The target is a DksA/TraR C4-type zinc finger protein from Pseudomonadota. Its binding site comprised a cysteine-rich loop and the neighbouring helices, which carry several arginines.

Target sequence: MTPEKIERFRALIETRLEEVSRAMGEASANAGAVMLGQSSVGRLSRMDAMQQQAMASGLRAALQRERLRLAAARTRLGNGTLGVCCQCGAAIAKLRLENDPGAPFCADCQENLELSR

Starting nanobody (VHH) sequence: QVQLQESGGGLVQAGGSLRLSCVASGRISSNGNMVWFRQAPGKERKFVAAITIRKTNYAESVKGRFTISRDNAKNTVHLQMNSLKPEDTAVYYCHSGEPEGELEYWGKGTQVTVSS

Numbering is sequential along each chain rather than by an antibody scheme. All structures and binding changes were computed predictions, not measurements.

## Trial 1: Y58F

Bearing Y58F, the binder was predicted to bind with about the same strength. The replacement removed a hydroxyl in CDR2, but neither ring made steady contact with the target. The starting design remained the baseline.

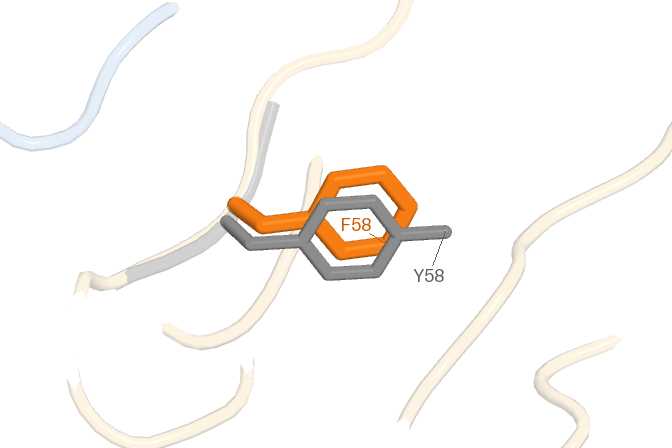
Y58F, with the old side chain gray and the new one orange; target residues, blue in other close-ups, are too distant to appear. Each close-up shows one of several predicted models, with close polar atoms joined by dashes; the discussion ignores those that don't recur across predictions.

## Trial 2: N31E

The computed verdict on N31E was essentially unchanged binding. In CDR1, Asn31 only grazed the target's Arg117, whereas glutamate formed a salt bridge with it. The cost of taking both charges out of water may have cancelled the gain, and Asn31 stayed.

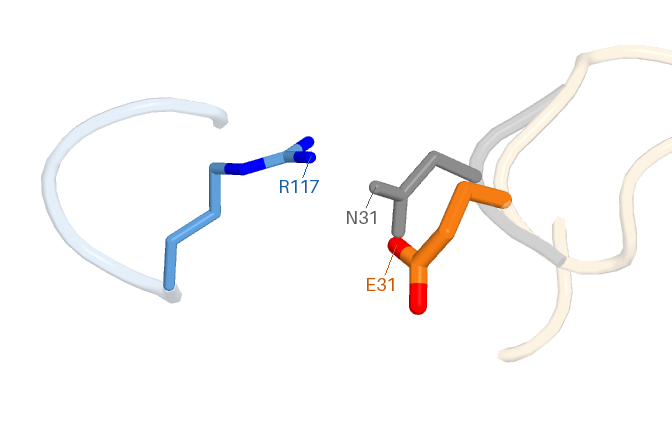
N31E beside the target's Arg117.

## Trial 3: N57F

The N57F replacement sharply reduced predicted affinity. Asn57 in CDR2 had hydrogen-bonded to the backbone of target Gln87 and rested against Gln87 and Cys88. With phenylalanine, the binder could not be placed reliably. The ring cannot make that bond and was probably too bulky here, so it was discarded.

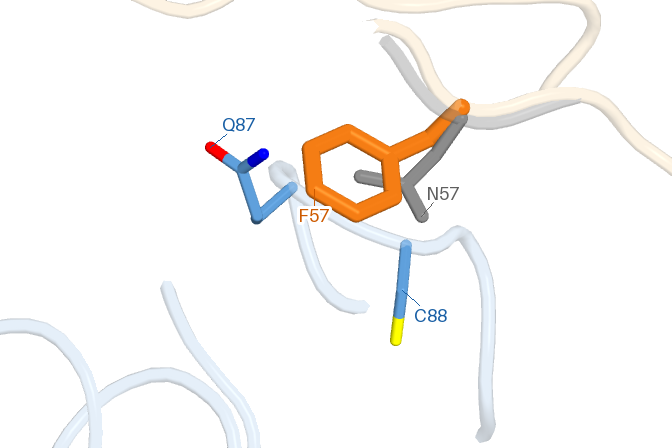
N57F overlaid on the baseline pose, with target Gln87 and Cys88.

## Trial 4: E104R

With E104R, the binder was predicted to bind far less strongly. Glu104 in CDR3 had lain against target Ala72 and formed a salt bridge with Arg76. The variant had no dependable binding pose, plausibly because the charge reversal set two arginines against each other. Glu104 was retained.

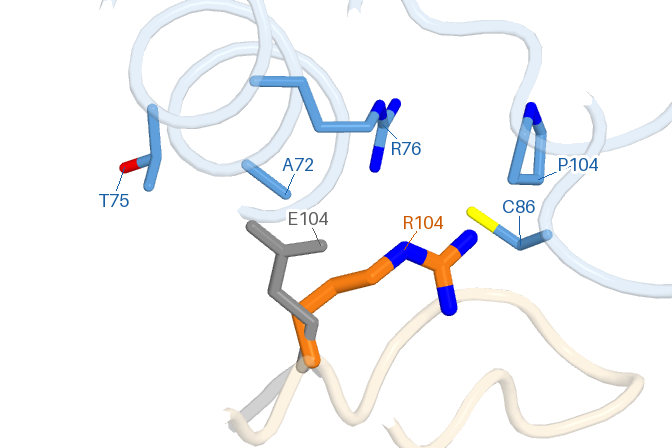
E104R with target Ala72, Thr75, Arg76, Cys86 and Pro104.

## Trial 5: N33Q

For N33Q, the prediction was greatly reduced binding. Asn33 in CDR1 had hydrogen-bonded to the backbone of target Cys86, and glutamine left the binder's placement uncertain. The amide was the same but one methylene farther out, suggesting a strict limit on length. Asn33 stayed.

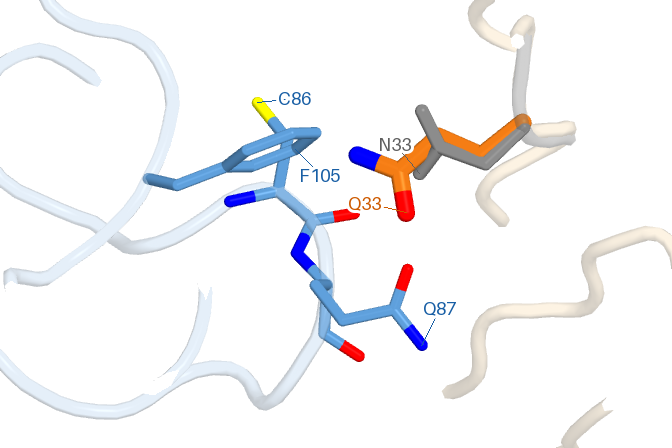
N33Q overlaid on the baseline pose, with target Cys86, Gln87 and Phe105.

## Trial 6: N57S

The N57S replacement was roughly neutral for predicted affinity. Serine gave up asparagine's packing against target Gln87 and Cys88, but kept the hydrogen bond to the Gln87 backbone and added one to its side chain. A small polar residue apparently sufficed where phenylalanine had not. The baseline stood.

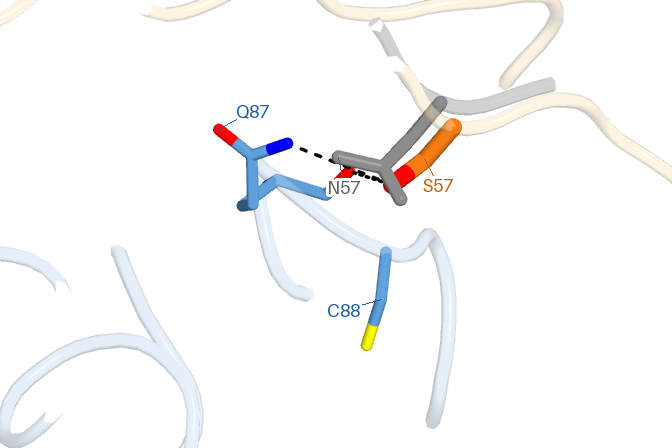
N57S beside target Gln87 and Cys88.

## Trial 7: T52N

Carrying T52N, the binder was predicted to bind more strongly. Thr52 in CDR2 had simply leaned on target Gln87, while asparagine hydrogen-bonded to it, a natural pairing of two amides. The binder's Glu100 also gained a salt bridge with target Arg117, so the benefit may have been partly indirect. This became the baseline.

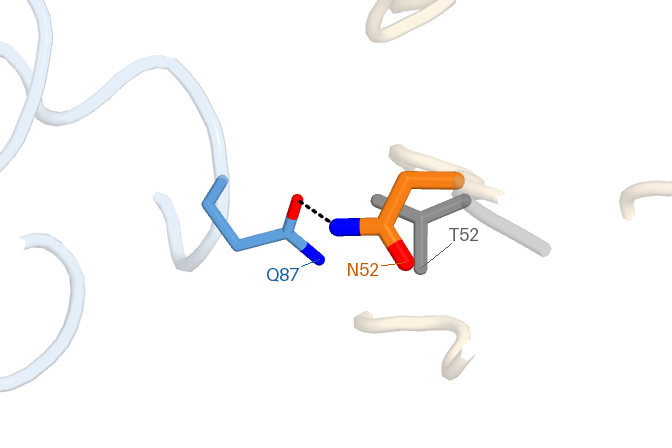
T52N next to target Gln87.

## Trial 8: E102M

The modelled verdict on E102M was about the same binding. In this baseline, Glu102 of CDR3 packed against target Arg65 alone, and methionine extended that contact to Leu68 and Arg69. The broader packing may only have offset the loss of negative charge near two arginines. It was not carried forward.

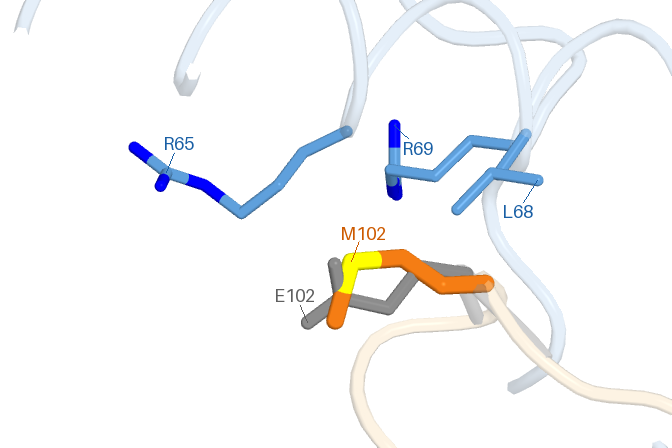
E102M with target Arg65, Leu68 and Arg69.

## Trial 9: R54Q/G101L

Together, R54Q/G101L reduced predicted affinity. In CDR2, Gln54 hydrogen-bonded to target Ser116, where arginine had packed. In CDR3, Gly101 had skimmed several target residues, while leucine brushed only Arg69. The adjacent binder residue Glu100 lost both its backbone hydrogen bond to Arg69 and its salt bridge with Arg117. Leucine may have disturbed a loop shape that glycine allowed, but neither replacement was tried alone. Both were dropped.

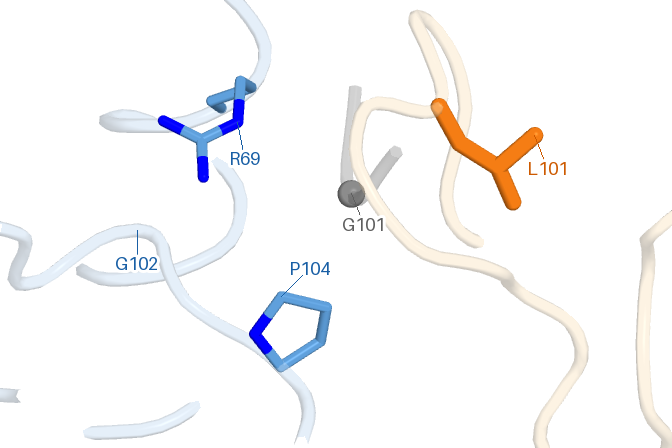
G101L with target Arg69, Gly102 and Pro104.

## Trial 10: E102W

With E102W, the binder's expected binding strength hardly changed. Like methionine, tryptophan reached beyond target Arg65 to Leu68 and Arg69, and the backbone of binder Pro99 gained a hydrogen bond to target Gln110. The extra contacts brought no clear advantage, suggesting a tolerant position, and Glu102 stayed.

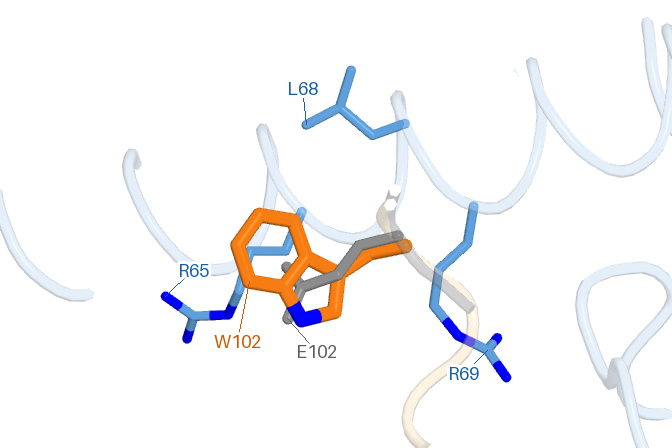
E102W with target Arg65, Leu68 and Arg69.

## Trial 11: G97I

The computed verdict on G97I was improved binding. Gly97 in CDR3 had made no lasting contact, whereas isoleucine settled against target Pro104 and Phe105. Covering this nonpolar patch probably outweighed the loss of packing between binder Pro99 and target Leu113. G97I joined T52N in the baseline.

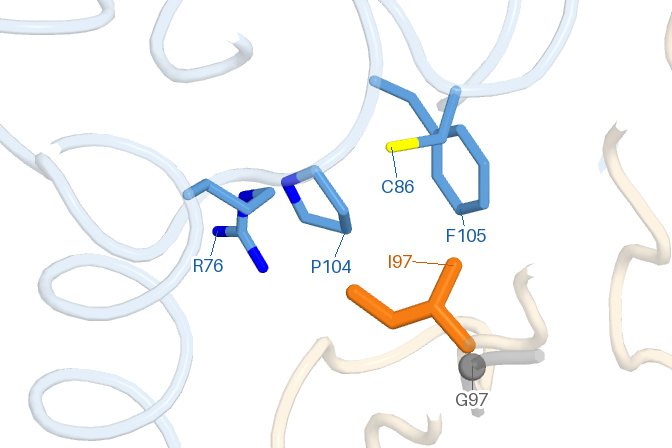
G97I with target Arg76, Cys86, Pro104 and Phe105.

## Trial 12: E104D

The E104D replacement left predicted affinity about level. The shorter acid no longer packed along target Arg76, but kept that salt bridge and the Ala72 contact. Elsewhere, binder Trp106 met target Thr81, while binder His95 lost touch with Cys86. Taken with E104R, this suggested that charge mattered more than length. The baseline kept Glu104.

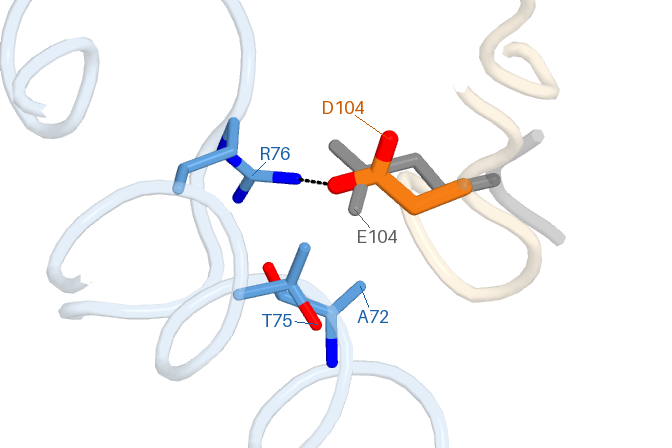
E104D beside target Ala72, Thr75 and Arg76.

## Trial 13: I51K

Bearing I51K, the binder was modelled as binding about as strongly as before. Ile51 in CDR2 had only marginal contact with target Gln87, and lysine found no steady partner, so there seemed little to lose or gain. The replacement was not kept.

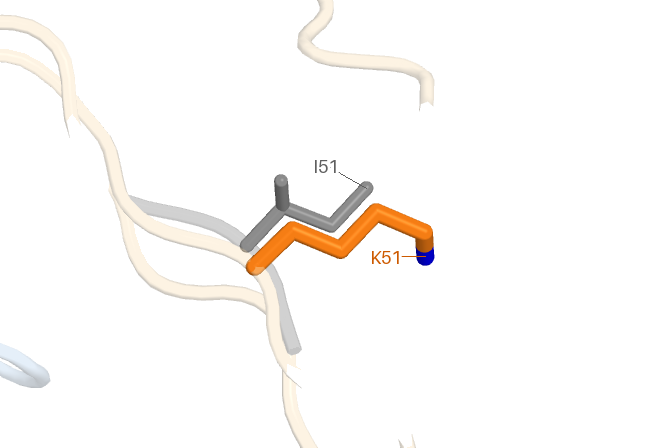
I51K, with no target residue near enough to be drawn.

## Trial 14: G32N/E98D

For G32N/E98D, the prediction was improved binding. Position 32 in CDR1 had no consistent target contact before or after. In CDR3, Glu98 had lightly touched target Pro104 and Phe105, and aspartate grazed only Phe105. These contacts did not explain the gain, and neither replacement could be credited separately. Both entered the baseline.

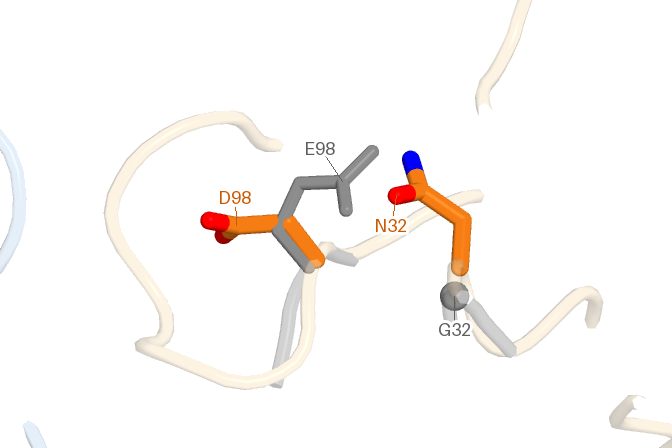
G32N/E98D, with no target residue near enough to be drawn.

## Trial 15: N57M/I97L

The N57M/I97L pair greatly reduced predicted affinity. Met57 scarcely reached target Gln87 and Cys88, against which asparagine had packed. Leu97 kept isoleucine's contacts, by then Cys86 and Pro104, and added Phe105. However, the binder shifted, losing the Asn33 hydrogen bond and Val35 packing at target Cys86, along with the bond from its Glu100 backbone to target Arg69. Excess bulk at position 57 would fit the phenylalanine and serine results, though leucine's different branching could also have contributed. Neither was kept.

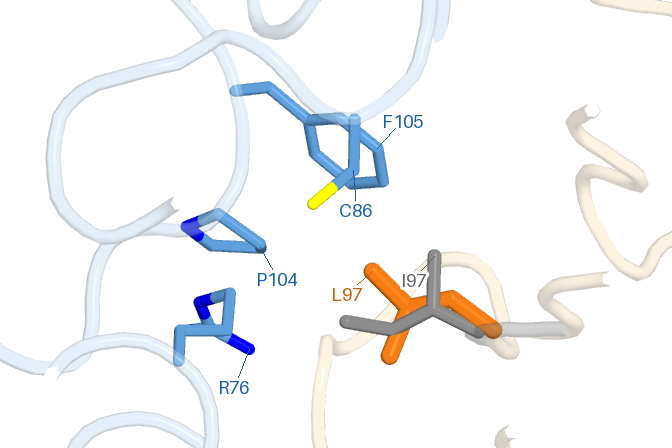
I97L with target Arg76, Cys86, Pro104 and Phe105.

## Trial 16: D98Q/E104Y

The modelled verdict on D98Q/E104Y was reduced binding. Gln98 lost aspartate's faint contact with target Phe105. Tyr104 still lay against target Ala72 and added packing and a hydrogen bond with Thr75, but gave up the Arg76 salt bridge. That loss was a likely cause, consistent with the other variants at 104, although D98Q may have shared the blame. The baseline was unchanged.

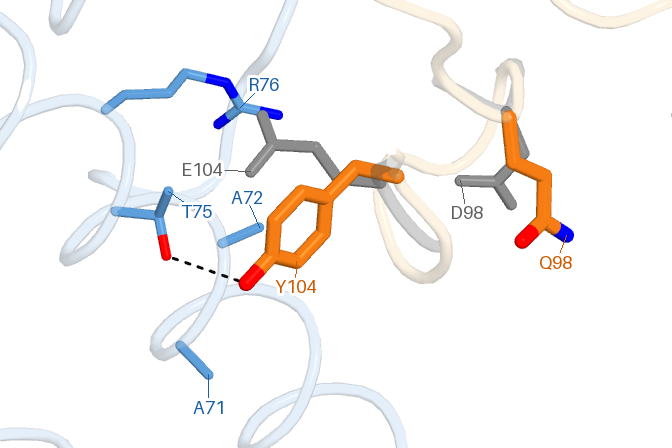
D98Q/E104Y with target Ala71, Ala72, Thr75 and Arg76.

## What the predictions favored

The best design came from trial 14 and carried G32N/T52N/G97I/E98D. It was predicted to bind far better than the starting nanobody, with a confidently modelled interface.

Final sequence: QVQLQESGGGLVQAGGSLRLSCVASGRISSNNNMVWFRQAPGKERKFVAAINIRKTNYAESVKGRFTISRDNAKNTVHLQMNSLKPEDTAVYYCHSIDPEGELEYWGKGTQVTVSS

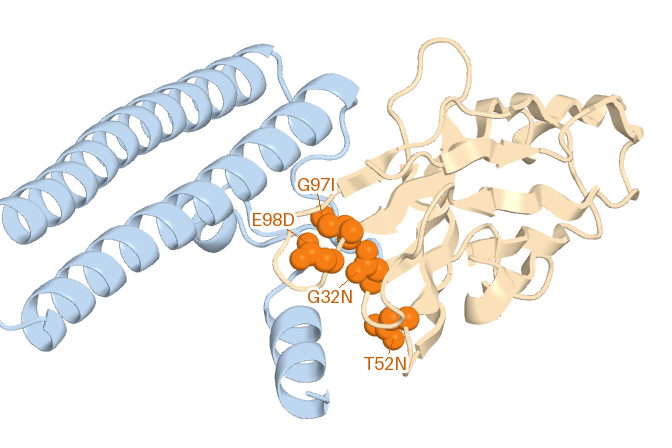
The final complex, with the target pale blue, the binder pale orange and the side chains that differ from the start as orange spheres.

Against the target's Cys86 to Cys88 loop, the predictions favored short polar binder side chains: asparagine at 33, and asparagine or serine at 57. Asparagine was also preferred at 52, although its hydrogen bond did not persist in the final model. The nonpolar patch around target Pro104 favored isoleucine over glycine at binder position 97. Framework residues Phe37, Arg45, Phe47 and Trp106 supplied further packing but were never varied.

Along the helices, the predictions favored acids facing arginines: binder Glu104 or Asp104 opposite target Arg76, with Glu100 positioned to reach Arg117 and bond through its backbone to Arg69. Binder Asn32 and Asp98 were favored as a pair for unclear reasons, while positions 31, 51, 58 and 102 were indifferent to the replacements tried.

The changes to avoid, on these predictions, were a longer side chain at 33, bulk at 57, loss of the acid at 104 and, less certainly, a large residue in place of Gly101.